# A nanobody against LSm8: side chains at the interface

The nanobody covers a largely hydrophobic surface of U6 snRNA-associated Sm-like protein LSm8, made of several strands and an adjoining helix. The structures and binding effects described here all come from computation, and none has been measured.

Target sequence: MTSALENYINRTVAVITSDGRMIVGTLKGFDQTINLILDESHERVFSSSQGVEQVVLGLYIVRGDNV

Starting nanobody: EVQLLESGGGEVQPGGSLRLSCAASGFSISTSFASWYRQAPGKQREWVSTIRITGVLDNAESVKGRFTISRDNAKNTLYLQMSSLRAEDTAVYYCAAVASLIVLVEDDPDNVFQYWGQGTLVTVKP

Predicted structure:
């Protein structure tokens, strides 16, 4: 698991959170509990009112307990 | 090997119903972020419906109240139940999925779905 994440450093990833969000950004770092630091990130939002849109987050930390 | 295989398309009268199926292999649909898209002739591919890993459903406004996405985890299959079909629903329908909770988005950041089916044609006749 952690060795696979090392290969993703400085690459663009999509992360599916446990609460069902899709966060896209450049992986800049992670720790032992799989907290992720994403740069230039956005949420990809799927909604009836707005369709598919990107909501800019910038520098964003996805907590390991939310992965 | 990961595959998505759509079926259930065909010709239908206005106001009719169809159920599309998308059989998944090589991963579990229950732990995926999955969607249906469609592409009408001469138009861009458009989002239709999404089911999140939590089971939360979202539908595009154009199909709200008429289409229902679902999945059967025992059969590892995604469905789209379509009702009250209209001529503008004529399109090739594609299922798409993200099979991993962290996935590399390659050179095309708009292509977050790793896997796509080949499509199934739905034609709503006048």
């Amino acid at each position: 698991m952690t060795s696979a994440l090392e290969n993703y450093i400085n690459r663009t990833v999509a992360v599916i959170t446990s609460d069902g969000r899709m966060i896209v950004g450049t992986l800049k770092g992670f720790d032992q509990t799989i907290n992720l630091i994403l740069d230039e990130s956005h949420e990809r939002v799927f909604s009836s009112s707005q369709g598919v849109e990107q909501v800019v987050l910038g520098l964003y930390i996805v907590r390991g307990d939310n992965v | 090997e990961v595959q998505l295989l759509e079926s259930g398309g065909g010709e239908v009268q206005p106001g009719g119903s169809l159920r599309l199926s998308c059989a998944a292999s090589g991963f579990s649909i229950s732990t995926s972020f999955a969607s249906w898209y469609r592409q009408a002739p001469g138009k861009q591919r458009e989002w239709v419906s999404t089911i999140r890993i939590t089971g939360v459903l979202d539908n595009a406004e154009s199909v709200k109240g008429r289409f229902t996405i679902s999945r059967d985890n025992a059969k590892n299959t995604l469905y789209l139940q379509m009702s009250s079909l209209r001529a503008e629903d004529t399109a090739v329908y594609y299922c798409a999925a993200v099979a991993s909770l962290i996935v590399l988005v390659e050179d095309d950041p708009d292509n977050v779905f790793q896997y796509w089916g080949q499509g199934t044609l739905v034609t709503v006749k006048p």

Numbering is sequential along each chain and follows no antibody scheme. Each variant is compared with the template, the best design up to that point.

## CDR3 along the target's strands and helix

What does E106->D do to affinity for the target? It raises predicted affinity, and this variant becomes the template. The binder's E106 has no lasting partner, whereas D106 rests against target R11 and T12 and forms a salt bridge with R11. The charge is unchanged, so the shorter side chain probably positions it better.

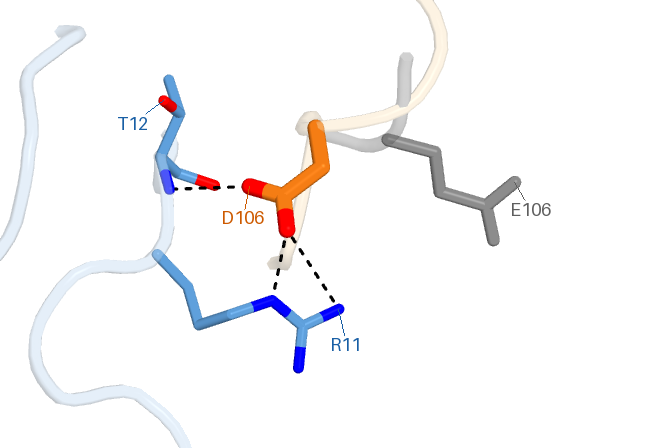
E106->D beside target R11 and T12, with the old side chain gray, the new one orange and target residues blue. These views use one predicted model apiece and draw its polar contacts as dashes; the text follows the consensus of the predictions, so the two can differ.

What's the likely effect of L101->W? A large predicted gain in binding, so the mutation is carried forward. The binder's L101 contacts target I16, and their backbones share a hydrogen bond. W101 keeps that bond and reaches target L5, V15, I34, L36 and V67, although binder I102 gives up V67. The broad indole ring seems to cover a hydrophobic patch that leucine cannot span.

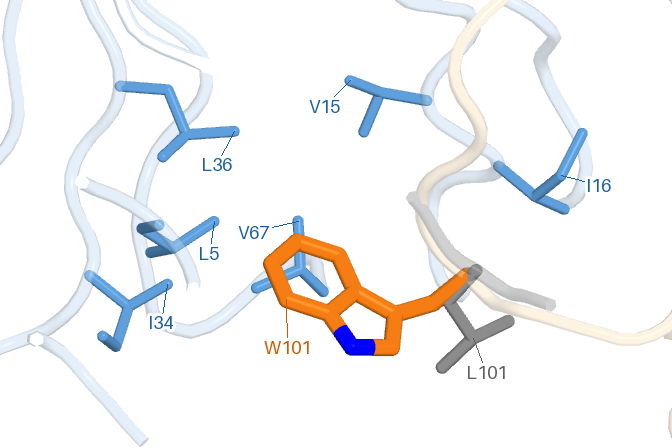
L101->W with target L5, V15, I16, I34, L36 and V67.

Does V105->W push affinity up or down? Sharply down in the prediction, and the template keeps valine. Both binder residues lie against target T12 and V13 and make a backbone hydrogen bond to T12. Tryptophan adds target A14, V24 and R44, but binder D58, W101 and V103 lose touch with target S47, L36 and A14, respectively. Its bulk may shift the rest of the interface.

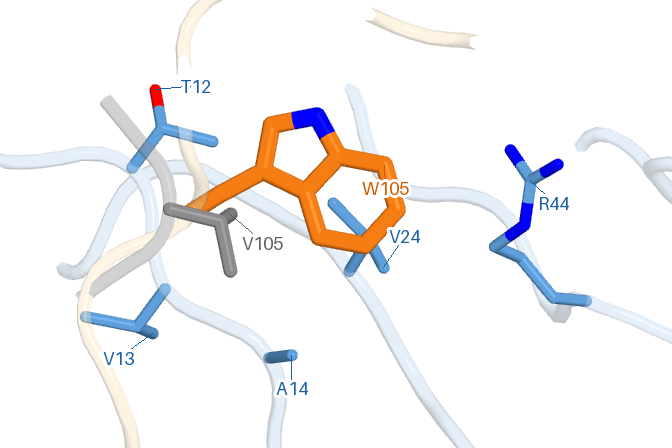
V105->W with target T12, V13, A14, V24 and R44.

How does L104->M affect affinity? It leaves computed affinity about the same, so leucine stays. The binder's L104 sits against target Y8 and R11. Methionine keeps Y8 and trades R11 for N7, while binder V103 loses target A14. Either hydrophobic side chain appears adequate beside the helix.

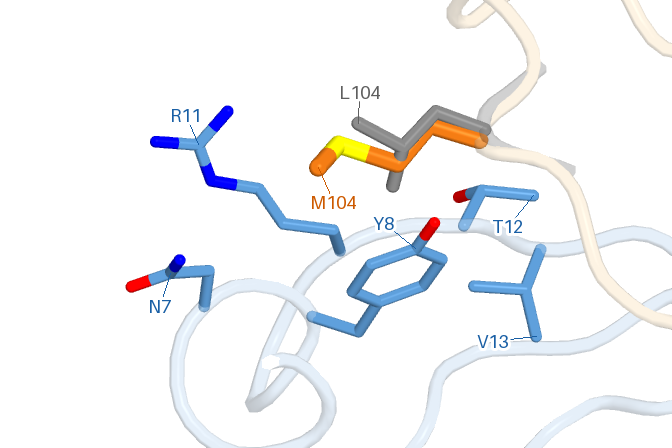
L104->M with target N7, Y8, R11, T12 and V13.

What is likely to follow from V105->A? A predicted loss in binding, and the mutation is dropped. Alanine retains the backbone bond to target T12 and the contacts with T12 and V13. However, binder V103 parts from target A14, and binder D106 loses its salt bridge to target R11. Together with the tryptophan variant, this suggests that valine's moderate size and strand-favoring branched shape keep its neighbors aligned.

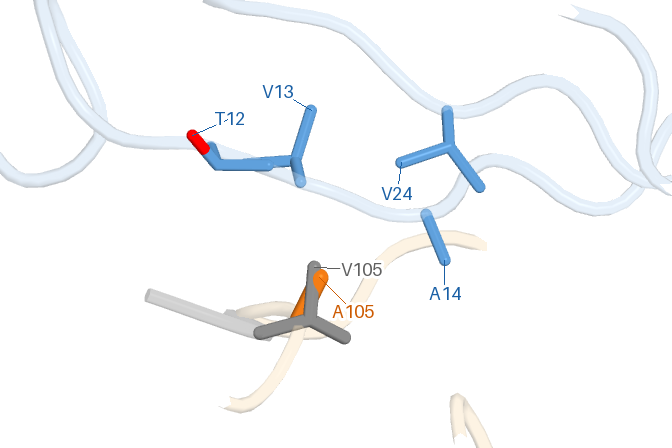
V105->A with target T12, V13, A14 and V24.

Does D110->Q move affinity up or down? Neither way, by the prediction, and the template is unchanged. Binder residue 110 hydrogen-bonds to target R44 through its backbone in both cases, which may be why removing the side chain's charge matters little.

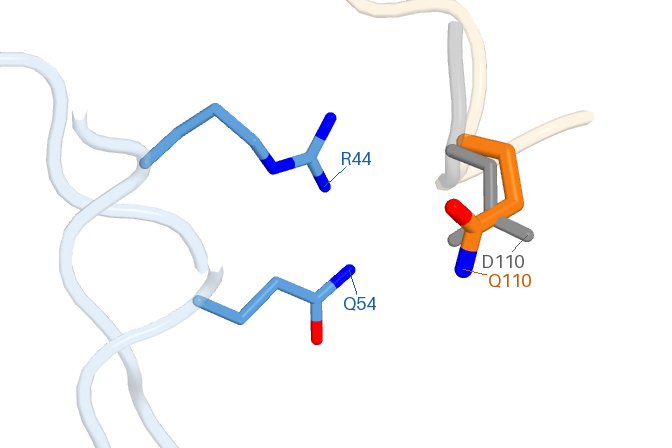
D110->Q with target R44 and Q54.

What does W101->I do to affinity? It reduces predicted affinity, so tryptophan remains. Isoleucine preserves the backbone bond with target I16 and the contact with V67, but no longer reaches L5, V15, I34 or L36. Binder I102 picks up target L36, apparently without making up the difference. Like leucine, isoleucine seems too small for this patch.

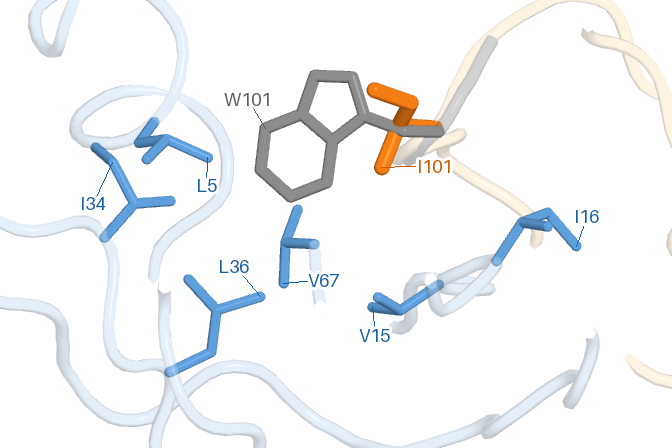
W101->I with target L5, V15, I16, I34, L36 and V67.

## CDR1 and CDR2

What's the likely effect of I29->V? No real change in modelled binding, and it is not adopted. Neither side chain at this CDR1 position has a steady contact with the target. Binder W101 gains a contact with target M1, to no evident benefit.

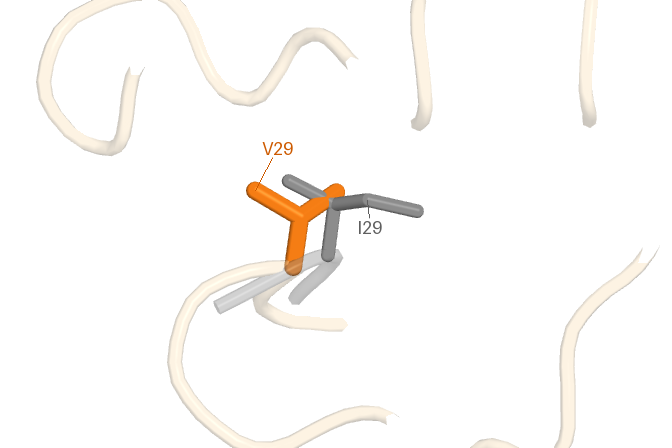
I29->V, with no target residue near enough to be drawn.

Which way does T50->M push affinity? Far down in the prediction, so threonine stays. Both binder residues lean on target F46, and the only contact lost is between binder D58 and target S47. The longer methionine may crowd this area, but the contacts alone do not explain so large a drop.

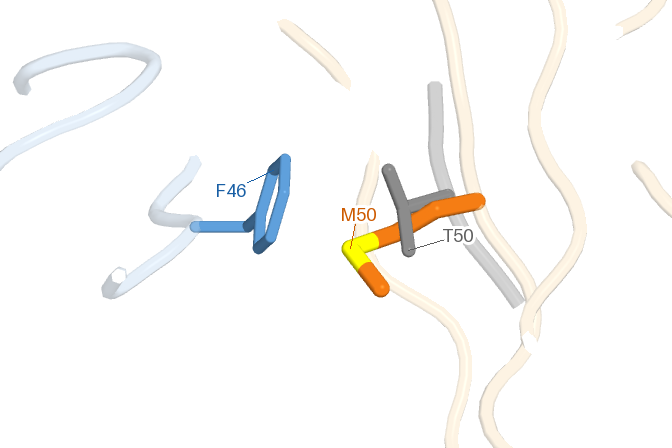
T50->M with target F46.

What does D58->N do to affinity? It leaves predicted affinity essentially alone, and the template keeps aspartate. The binder's D58 touches target F46 and S47, whereas N58 rests on F46 and hydrogen-bonds to its backbone. Elsewhere, binder R52 bonds to the backbone of target G20, the backbone of binder N59 bonds to target S48, and binder I102 meets target L5. Added contacts need not improve a design.

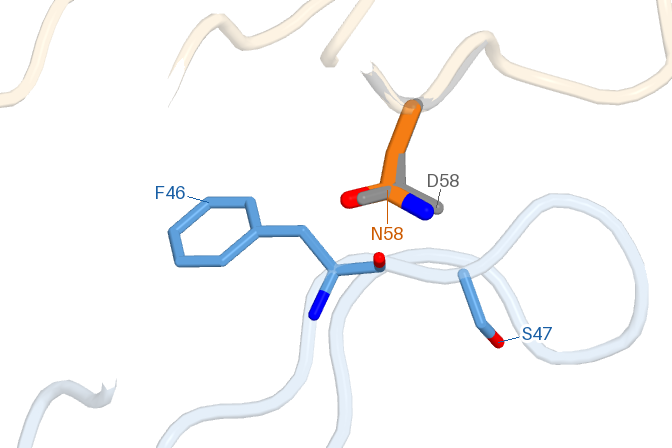
D58->N with target F46 and S47.

What can be expected of R52->K? Little change in computed binding, so arginine is retained. The binder's R52 donates a hydrogen bond to the backbone of target F46, while lysine only grazes target G20. Binder W101 also loses target L36. Neither lost interaction appears essential.

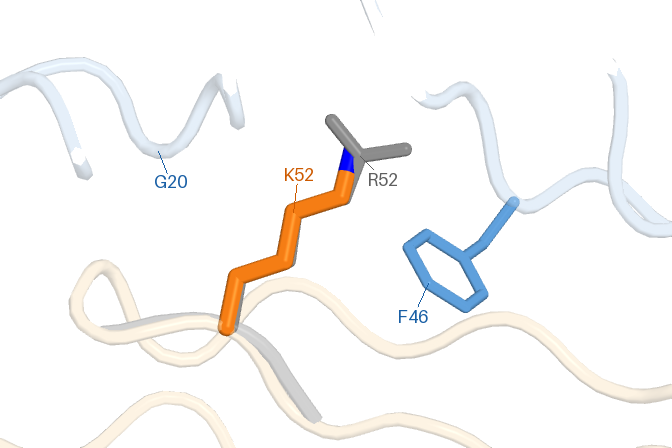
R52->K with target G20 and F46.

## The hydrophobic side chains of CDR3

Does I102->E send affinity up or down? Steeply down, as predicted, and the mutation is discarded. The binder's I102 nestles among target Y8, V13 and V15, where burying a charge would probably be costly. The glutamate variant cannot be placed with confidence, so its contacts are unknown and this explanation is tentative.

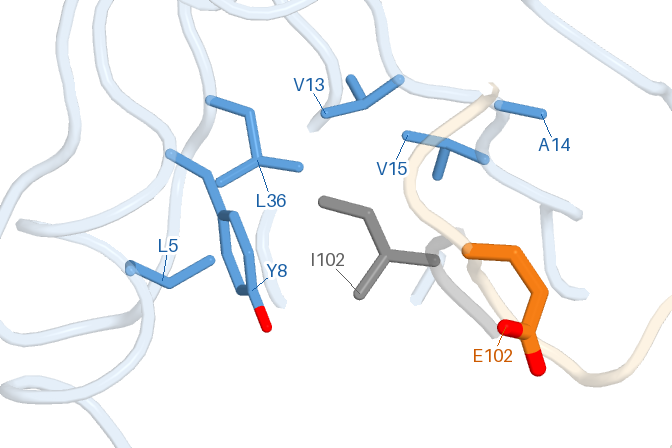
I102->E with target L5, Y8, V13, A14, V15 and L36.

How does F113->L affect affinity? It greatly reduces predicted affinity, and the template stands. The binder's F113 lies against target F46, whereas leucine loses that contact and merely brushes target M22. An aromatic ring may be needed here, either to meet F46 or to support the shape of CDR3.

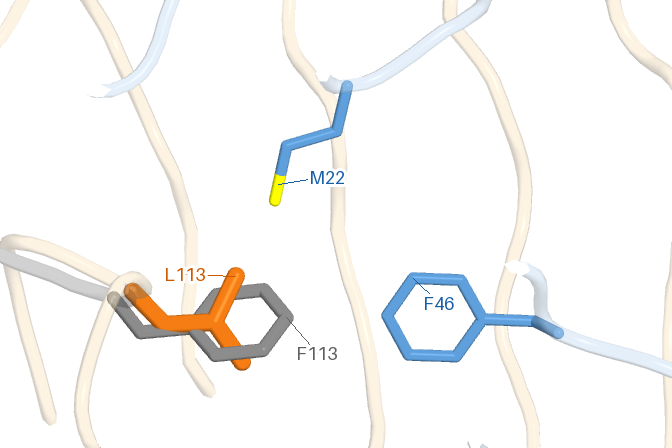
F113->L with target M22 and F46.

What's the likely effect of F113->Y? A predicted gain in binding, making this variant the template. Tyrosine touches target F46 more faintly than phenylalanine does, and binder D58 and W101 lose target S47 and L36, respectively. The contacts therefore do not account for the gain. Given the leucine result, the ring may matter for more than its direct contact with the target.

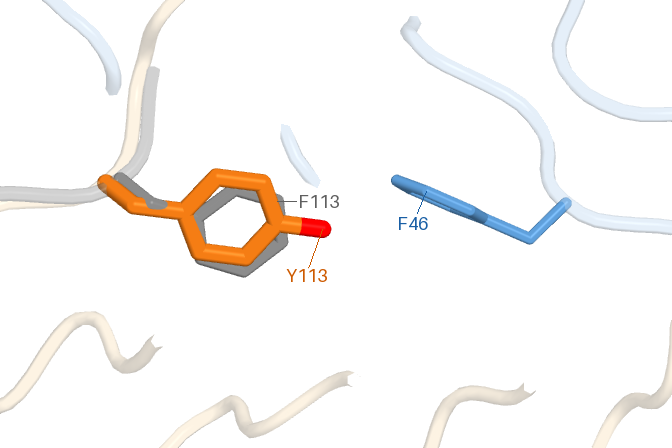
F113->Y with target F46.

## The isoleucines of CDR1 and CDR2

On this template, does I29->V push affinity up or down? Neither direction, the prediction suggests, and isoleucine stays. Binder position 29 still has no stable partner on the target. Binder R52, D58 and W101 gain contacts with target G20, S47 and L36, respectively, with no apparent consequence.

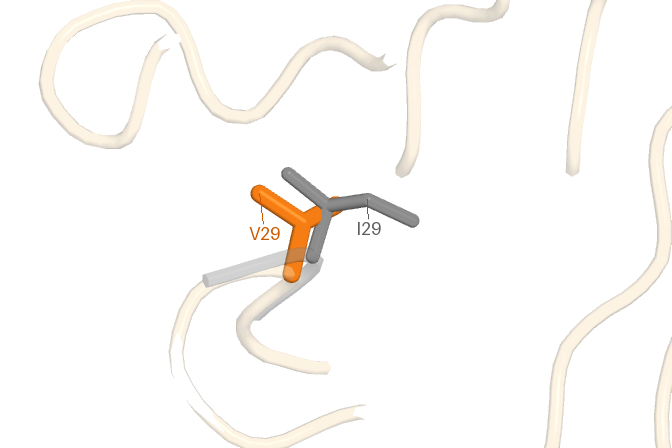
I29->V, with no target residue close enough to appear.

What does I53->T do to affinity? It leaves modelled affinity about where it is, and is not carried forward. The binder's I53 contacts target I16 and S18, while threonine keeps only I16. The contact with S18, in a target loop, seems to contribute little.

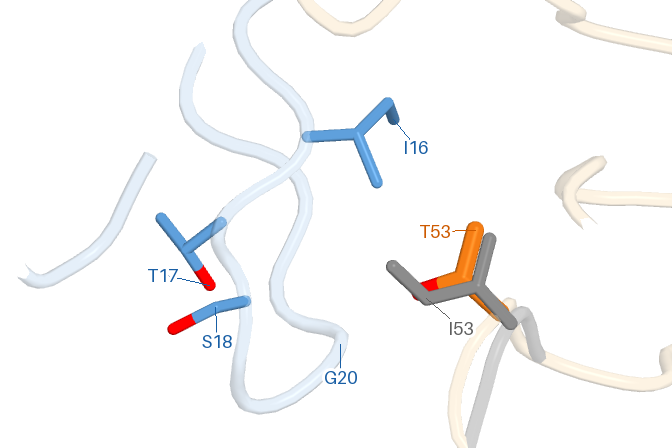
I53->T with target I16, T17, S18 and G20.

## The whole interface

The best design carries L101->W/E106->D/F113->Y. It is predicted to bind far better than the starting nanobody, and its interface is modelled with confidence.

Final sequence: EVQLLESGGGEVQPGGSLRLSCAASGFSISTSFASWYRQAPGKQREWVSTIRITGVLDNAESVKGRFTISRDNAKNTLYLQMSSLRAEDTAVYYCAAVASWIVLVDDDPDNVYQYWGQGTLVTVKP

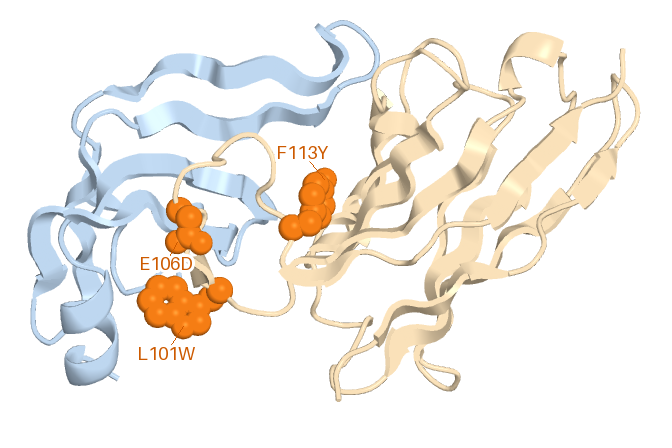
The final complex, with the target pale blue, the binder pale orange and the side chains that differ from the start as orange spheres.

The predictions favor a CDR3 that pairs with a target strand, with backbone hydrogen bonds from binder positions 101, 103 and 105 to target I16, A14 and T12. Along this stretch they favor a large aromatic at 101, a hydrophobic residue at 102, valine at 105, and a short acidic side chain at 106 facing target R11.

Around target F46, they prefer threonine to methionine at binder position 50 and an aromatic at 113, with tyrosine ahead of phenylalanine. Binder F33 and W47 also contact F46, though no variant tests them. Binder positions 29, 52, 53, 58, 104 and 110 tolerate the mutations tried.

The changes to avoid, by these predictions, are a smaller aliphatic side chain at 101, a negative charge at 102, a much larger or smaller residue at 105, methionine at 50, and loss of the ring at 113.